# A helical minibinder against an HxlR-type protein

The surface covered by the binder was a largely helical patch on an HTH hxlR-type domain-containing protein from Bacillales. Leucine, isoleucine and valine side chains filled its middle, while a tryptophan, a short loop and several charged residues lay around them. The 89-residue minibinder laid its first two helices across this patch.

Target sequence: MTHKKYHNPTEATLERIGGKWKTAILCLLAEQGAMRNGEILRTLSPVTQKMLTQQLKELEADGLILRTVFPEVPPKVVYELTDSGRSIRMVLDPLCEWGKRFVNTVNRDTRTGIE

Starting binder sequence: SNSDASSEESKALFSAAKALFRMIMEPIADQAEEVKKNPGSAAEPEDRELLSKLQQSLKKLIRFMRRNFSDEELEEFLAEYLAEVAAAQ

Computed backbone of the complex, before any changes:
Amino acid sequence: MTHKKYHNPTEATLERIGGKWKTAILCLLAEQGAMRNGEILRTLSPVTQKMLTQQLKELEADGLILRTVFPEVPPKVVYELTDSGRSIRMVLDPLCEWGKRFVNTVNRDTRTGIE
Amino acid sequence: SNSDASSEESKALFSAAKALFRMIMEPIADQAEEVKKNPGSAAEPEDRELLSKLQQSLKKLIRFMRRNFSDEELEEFLAEYLAEVAAAQ
């Protein structure tokens, strides 16, 4: 016996579409080039830092993005597409269109309390 | 050339291709689920066009993968993917 209980509509929406943040991140990096964590977080609101961190780790493990740490104080961490990610670029434009619709949908639901 | 670096590049490329396959399949699967829940409903023209673009990109990705990876590798990936889909139900 299994069931899923959500504490609020925003949480349920974000969990259901968690994997779709990968698409949004890839599209952002494809359009903007290398970006810091904070820049990605602010641009993809309402994504949480926890969700963003998890998705970035998975994208890195998948070989789609490269994480570079510059030895500054505090350390500067930058993300960008890998050569592999860029070489399969034929699929990114339609994913970007879909990802933008996803982000717009989540923003609308979050502002209205996700009915 | 045929080196260890070339083999690592091929592994990285396969990993990226598999990840993109899963990501393209997500909106396609979502649309199939919507049709299943609402038989006879027509998708909006923009949604149909975007879905068509995604399906064409999937076909291009599949051709890329068949050109760059062995049938054994691709069969193993497909089995892995189908098991993931079944587990999600």
């Amino acid at each position: 016996m299994t069931h899923k209980k959500y504490h609020n509509p925003t949480e349920a929406t974000l969990e259901r579409i968690g994997g779709k943040w990968k698409t949004a991140i890839l599209c952002l990096l494809a359009e903007q080039g290398a970006m810091r964590n904070g820049e990605i977080l602010r641009t993809l609101s309402p994504v949480t830092q926890k969700m963003l961190t998890q998705q970035l780790k998975e994208l890195e493990a998948d070989g789609l993005i490269l994480r570079t740490v510059f030895p500054e104080v505090p350390p500067k961490v930058v993300y960008e597409l890998t050569d592999s990610g860029r070489s399969i670029r034929m699929v990114l434009d339609p994913l970007c269109e879909w990802g933008k619709r996803f982000v717009n949908t989540v923003n609308r639901d979050t502002r209205t309390g996700i009915e | 050339s045929n080196s260890d670096a070339s083999s690592e590049e091929s592994k990285a490329l396969f990993s990226a291709a598999k990840a993109l396959f899963r990501m393209i399949m997500e909106p396609i699967a979502d649309q199939a689920e919507e049709v299943k829940k609402n038989p006879g409903s027509a998708a909006e023209p923009e949604d149909r066009e975007l879905l068509s673009k995604l399906q064409q990109s999937l076909k291009k990705l599949i051709r890329f993968m068949r050109r760059n990876f062995s049938d054994e590798e691709l069969e193993e990936f497909l089995a892995e993917y189908l098991a993931e889909v079944a587990a999600a139900q």

All structures and effects on binding described here were computed predictions, not measurements. Each variant was made from the running best and compared with it, and its replacements were carried forward only where stated.

## The rim of the interface

L13K replaced a leucine in binder helix 1 that rested against target Ser84. The variant was predicted to bind about as tightly as the starting design, which remained the running best. Lysine only grazed Ser84, suggesting that the leucine's contact had contributed little.

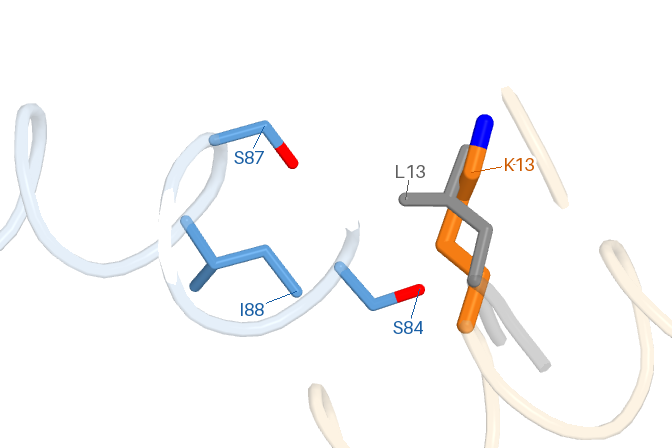
L13K beside target Ser84, Ser87 and Ile88, with the old side chain gray, the new one orange and target residues blue. The close-ups each come from a single predicted structure, whose polar contacts are dashed; the discussion ignores those that don't recur across predictions.

In helix 2, E46D shortened a glutamate whose backbone hydrogen-bonded to target Arg101. Predicted binding was essentially unchanged. Aspartate kept the bond, as one might expect of a backbone interaction, although binder Leu54 lost contact with target Trp98.

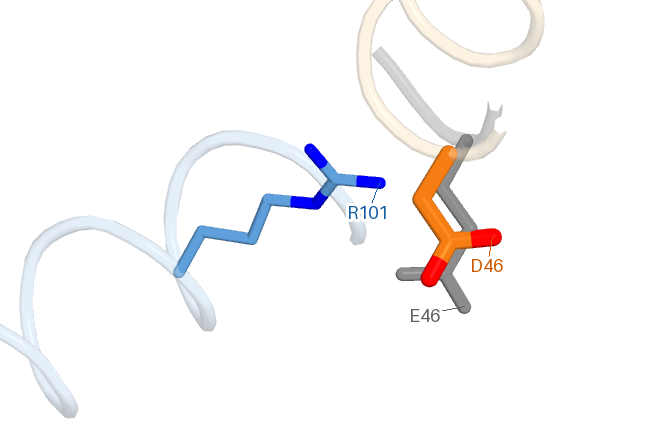
E46D next to target Arg101.

## The inward faces of the helices

M23F put an aromatic ring in helix 1, where methionine had lain against target Lys22, Thr23 and Leu26. This variant was predicted to bind more weakly. It could not be placed reliably on the target, but a rigid ring may have fitted less well than the flexible methionine.

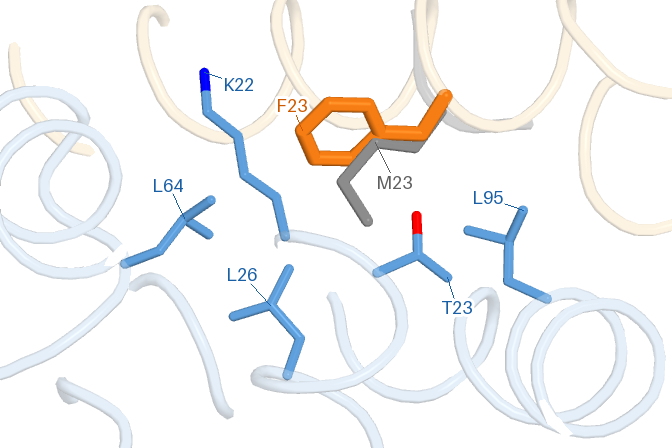
M23F among target Lys22, Thr23, Leu26, Leu64 and Leu95.

L50E+L54Q changed two leucines of helix 2. Leu50 had touched target Glu97, Trp98 and Arg101, and Leu54 had touched target Pro94, Leu95 and Trp98. The pair was predicted to bind far more weakly, and no dependable arrangement emerged. Losing nonpolar cover around Trp98 was a plausible cause, though neither replacement was tested alone.

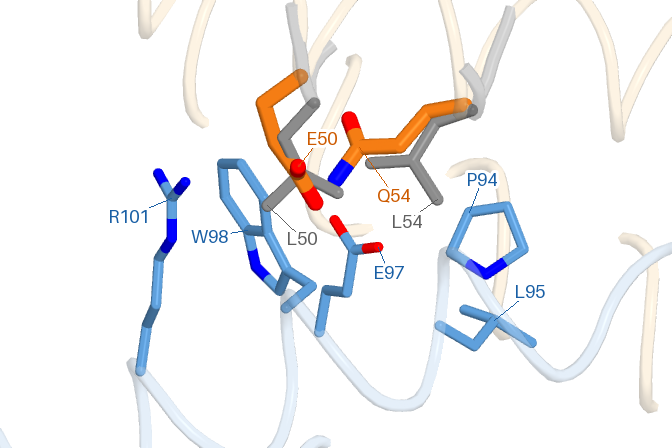
L50E+L54Q overlaid on the earlier pose, near target Pro94, Leu95, Glu97, Trp98 and Arg101.

A16Y enlarged a helix 1 alanine that sat against target Leu64 and shared a backbone-to-backbone hydrogen bond with target Asp62. The prediction was for much weaker binding, with the binder's position uncertain. Backbones that close probably left no room for a tyrosine ring.

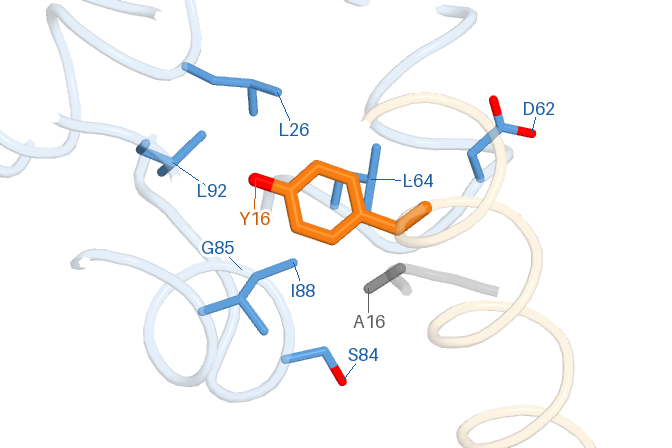
A16Y with target Asp62, Leu64, Ser84 and Ile88.

A16I+K53F altered the same alanine along with binder Lys53, which lay on target Pro94 and formed a salt bridge with target Glu97. This variant was also predicted to bind far more weakly, and its contacts could not be trusted. Crowding by isoleucine, loss of the salt bridge, or both could have been responsible.

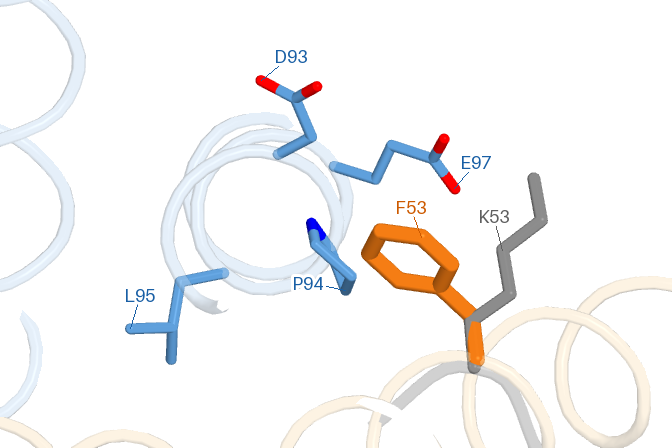
K53F overlaid on the earlier pose, near target Pro94 and Glu97.

## The end of helix 1

D30E lengthened a binder aspartate that formed a salt bridge with target Lys20. The variant was predicted to bind more tightly and became the running best. Glutamate preserved the bridge, and binder Glu26 gained contact with target Trp98. The extra methylene may have let the charges pair while the helix settled more comfortably against the tryptophan.

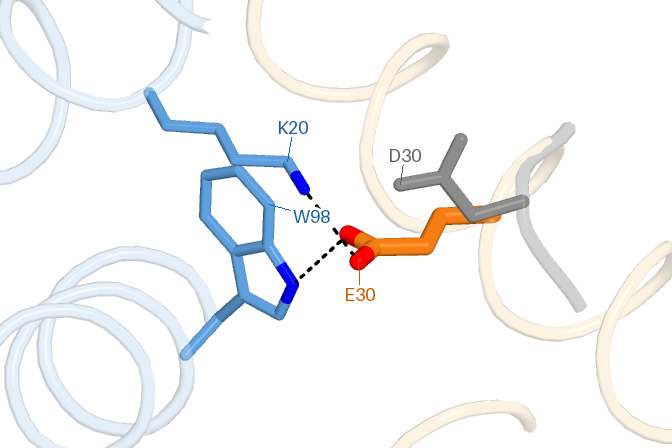
D30E with target Lys20 and Trp98.

## The nonpolar middle

F64W enlarged a helix 2 phenylalanine that leaned on target Ile88 and Met90. With tryptophan, the design was predicted to bind more weakly. The new ring still met Ile88 but no longer met Met90, so its shape apparently suited this surface less well.

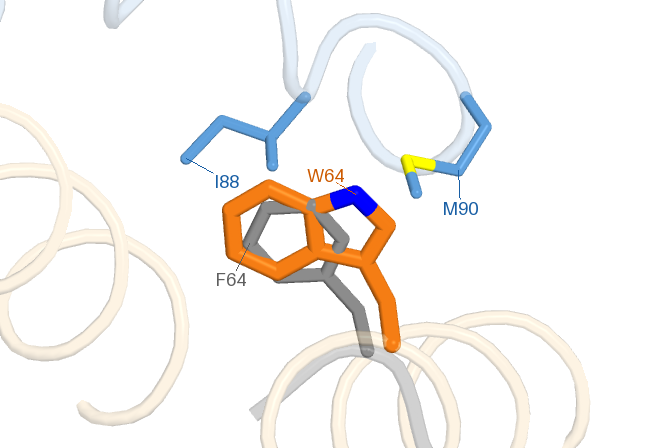
F64W beside target Ile88 and Met90.

L20N+F64R changed that phenylalanine together with Leu20 of helix 1, which contacted target Leu64 and Ile88. Far weaker binding was predicted, without a well-defined complex. Both old side chains had covered Ile88, and polar groups would probably shed water there with little in return.

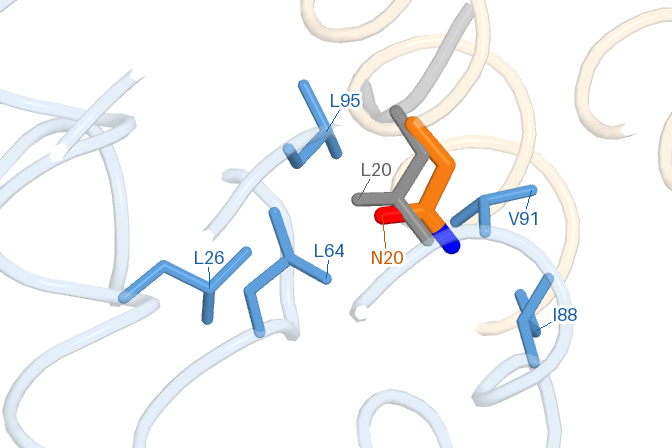
L20N overlaid on the earlier pose, near target Leu64, Ile88 and Val91.

L13Q+L20D replaced the binder leucine beside target Ser84 and the one against target Leu64 and Ile88. The variant was predicted to bind far more weakly and had no reliable placement. Since position 13 had tolerated lysine, burial of the aspartate's charge was the likelier cause, though this pair did not isolate it.

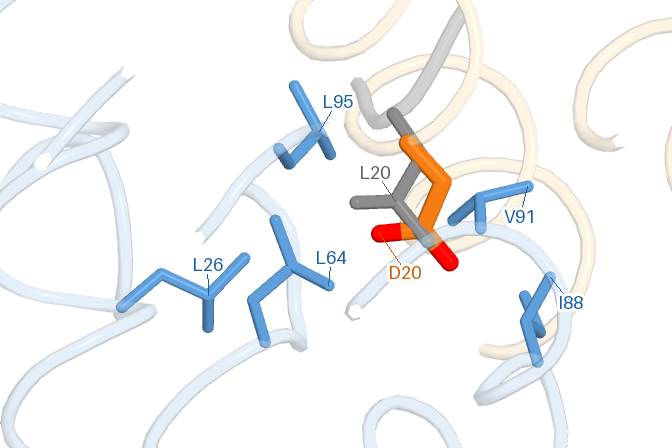
L20D overlaid on the earlier pose, near target Leu26, Leu64 and Ile88.

M23I+I24D changed neighbors in helix 1: Met23, against target Lys22, Thr23 and Leu26, and Ile24, against target Val91 and Leu95. Computed binding was far weaker, and the new contacts were uncertain. An acid facing valine and leucine was probably unfavorable, and isoleucine may also have lacked methionine's reach.

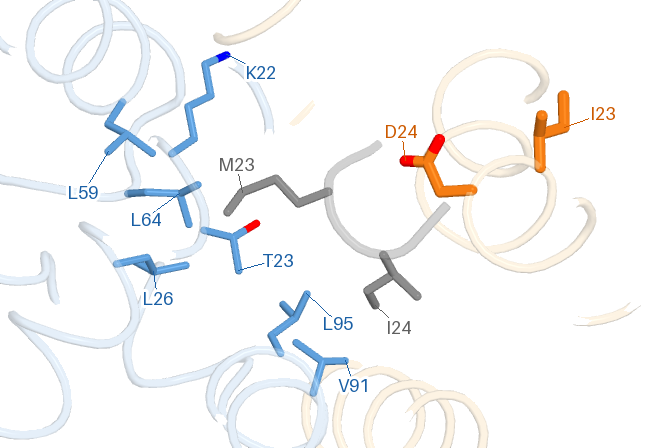
M23I+I24D overlaid on the earlier pose, near target Lys22, Thr23, Leu26, Val91 and Leu95.

## The charged side of helix 2

In E46L+K53D, the replaced binder residues were Glu46, by then only brushing target Arg101, and Lys53, which touched target Pro94 and paired with target Glu97. The variant was predicted to bind more weakly, and the binder shifted. Leu46 skimmed target Thr13 and Trp98, while Asp53 lay against Pro94 and Trp98 and paired with Arg101. Helix 2 gained other contacts, but binder Ser15 and Ala16 lost their hydrogen bonds to target Asp62, and Ala16 left target Leu64. The gains along one helix seemed not to repay the losses along the other.

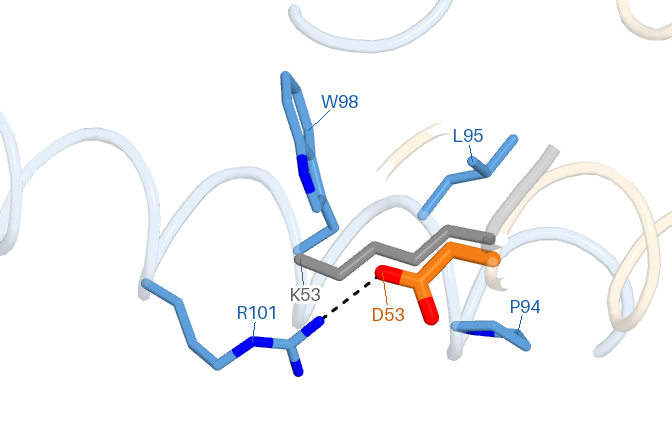
K53D near target Pro94, Trp98 and Arg101, with the old binder overlaid on the new pose.

## Around target Leu64 and Ser84

A16I+F64V enlarged binder Ala16, then bonded to target Asp62 and touching target Leu64 and Ser84, and shrank binder Phe64, which covered target Ile88 and Met90. This combination was predicted to bind far more weakly, with no trustworthy geometry. Crowding at position 16 again offered an explanation, possibly compounded by valine's short reach.

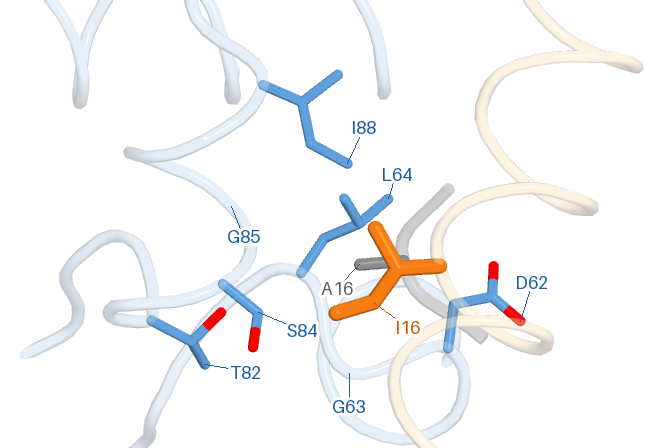
A16I among target Asp62, Gly63, Leu64 and Ser84.

A19M lengthened a helix 1 alanine that rested on target Asp62 and Leu64. The variant was predicted to bind much more weakly. Methionine touched the same residues, while binder Glu26 lost contact with target Trp98. The longer chain may have wedged the helix outward, but the contacts did not explain so large an effect.

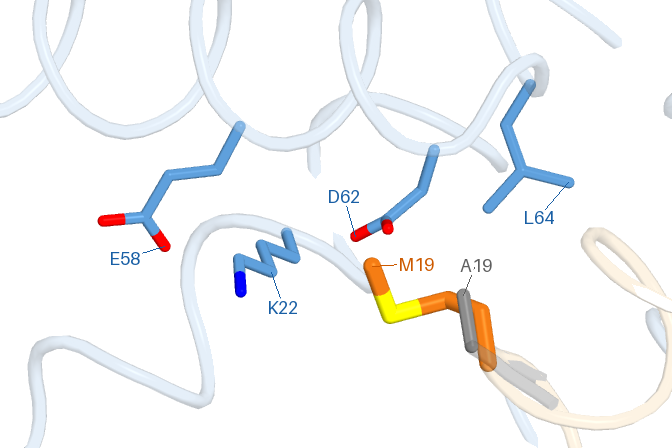
A19M with target Lys22, Glu58, Asp62 and Leu64.

A12E+E26F changed well-separated sites on helix 1, where Ala12 grazed target Ser84 and Glu26 lay against target Trp98. It was predicted to bind more tightly, and both replacements joined D30E in the running best. Glu12 reached target Gly63, Thr82 and Ser84, hydrogen-bonding to the serine. Phe26 met target Lys20 and Trp98, and binder Leu50 gained contact with target Pro94. The polar bond, the aromatic packing or both could have supplied the gain.

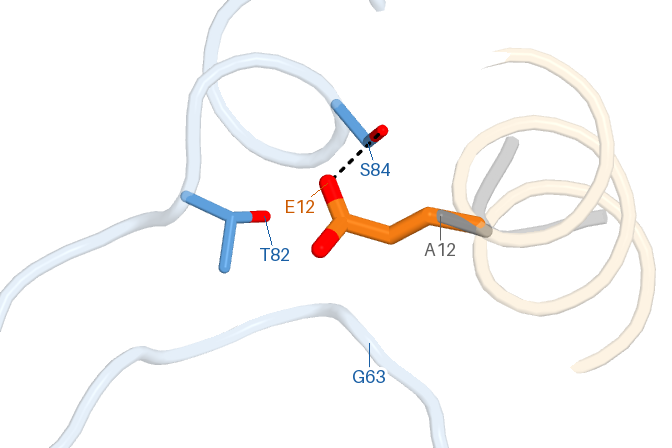
A12E beside target Gly63, Thr82 and Ser84.

## From target Leu64 across to Trp98

A16K+L50V replaced binder Ala16, still against target Asp62 and Leu64, and binder Leu50, which spanned target Pro94, Glu97, Trp98 and Arg101. Much weaker binding was predicted, and the binder's placement was unresolved. As with tyrosine and isoleucine, size was the likely problem at position 16, though the shorter valine may have added to the loss.

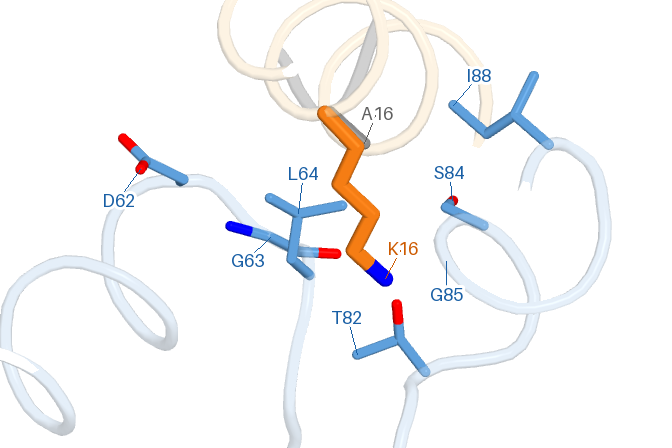
A16K overlaid on the earlier pose, near target Asp62, Leu64 and Ser84.

M23K+I24W altered binder Met23, then touching target Lys22, Thr23, Leu26 and Leu95, and binder Ile24, in light contact with target Val91 and Leu95. The variant was predicted to bind far more weakly and gave no dependable complex. A charge among leucines or a bulky ring between the helices could each have disrupted the fit.

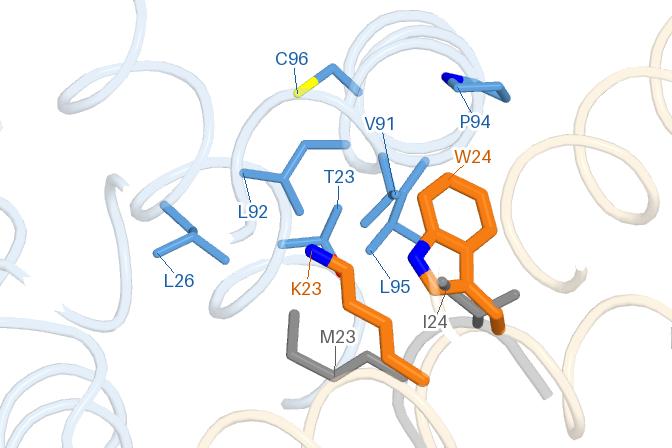
M23K+I24W overlaid on the earlier pose, near target Thr23, Leu26, Val91 and Leu95.

A17S+P27A changed two helix 1 residues: Ala17, which just reached target Ile88, and Pro27, which rested on target Trp98. The pair was predicted to bind more tightly and was carried into the running best. Ser17 and Ala27 kept their predecessors' contacts. Nearby, binder Phe26 gained target Gly19 and binder Glu30 settled against target Lys20 and Trp98, while binder Leu50 lost target Pro94. Proline strains helices, so its removal may have helped this stretch lie closer, although a contribution from serine could not be excluded.

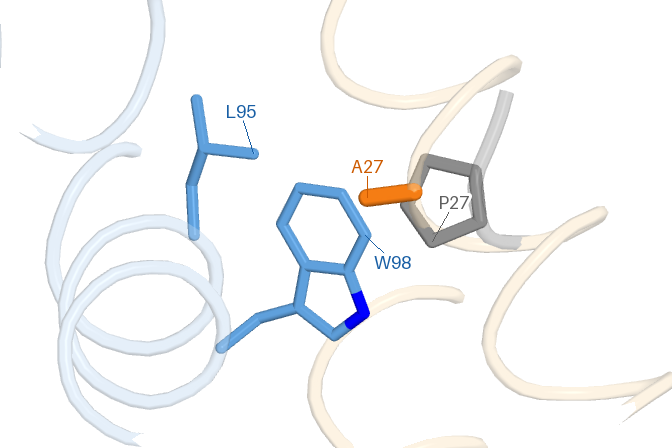
P27A beside target Leu95 and Trp98.

## Outside the contact surface

N2Y+L74V changed Asn2 in the binder's opening loop and Leu74 in its third helix, neither of which consistently touched the target. Predicted binding stayed about the same, and the running best was retained. The new side chains also made no lasting contact, which probably explained the lack of effect.

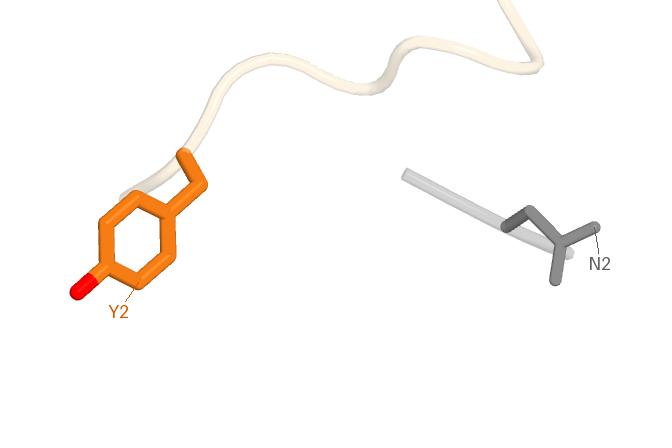
N2Y, with the old binder overlaid on the new pose.

## The interface as a whole

The best design overall carried A12E+A17S+E26F+P27A+D30E. It was predicted to bind far more tightly than the starting design, and its interface was modelled with confidence.

Final binder sequence: SNSDASSEESKELFSASKALFRMIMFAIAEQAEEVKKNPGSAAEPEDRELLSKLQQSLKKLIRFMRRNFSDEELEEFLAEYLAEVAAAQ

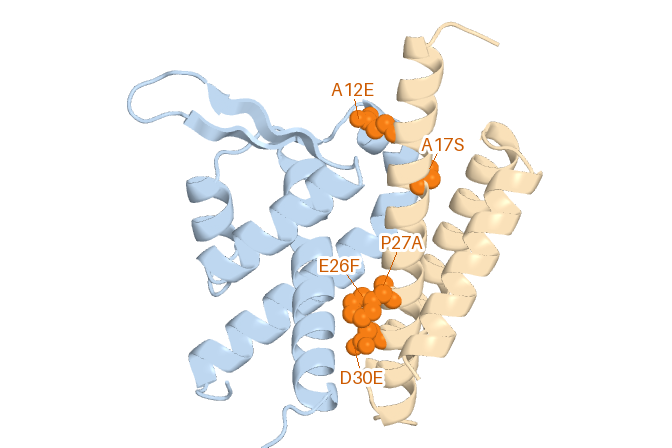
The final complex, with the target pale blue, the binder pale orange and side chains that differ from the start as orange spheres.

In the middle of the interface, the predictions favored nonpolar side chains of suitable shape. Binder Leu20, Met23 and Ile24 covered the target's leucine-rich center, binder Leu50 and Leu54 lay against target Trp98, and binder Phe64 met target Ile88. Where helix 1 passed target Asp62 and Leu64, they favored alanine at binder positions 16 and 19, with Ser15 and the Ala16 backbone hydrogen-bonding to the target's main chain.

Toward the edges, the predictions favored glutamate over aspartate at binder position 30, which ultimately paired with target Arg16 and Lys20. They also favored binder Glu12 beside target Ser84, and binder Phe26 and Ala27 against target Trp98, although these, like Ser17, were tested only in pairs. Binder Asp47 and Lys53 complemented the charges of target Arg101 and Glu97.

The choices to avoid, by these predictions, were larger residues at binder positions 16 and 19, phenylalanine at 23 and tryptophan at 64. Paired replacements further argued against reversing the charge at binder position 53, and against polar or charged side chains in the nonpolar face formed by positions 20, 23, 24, 50, 54 and 64.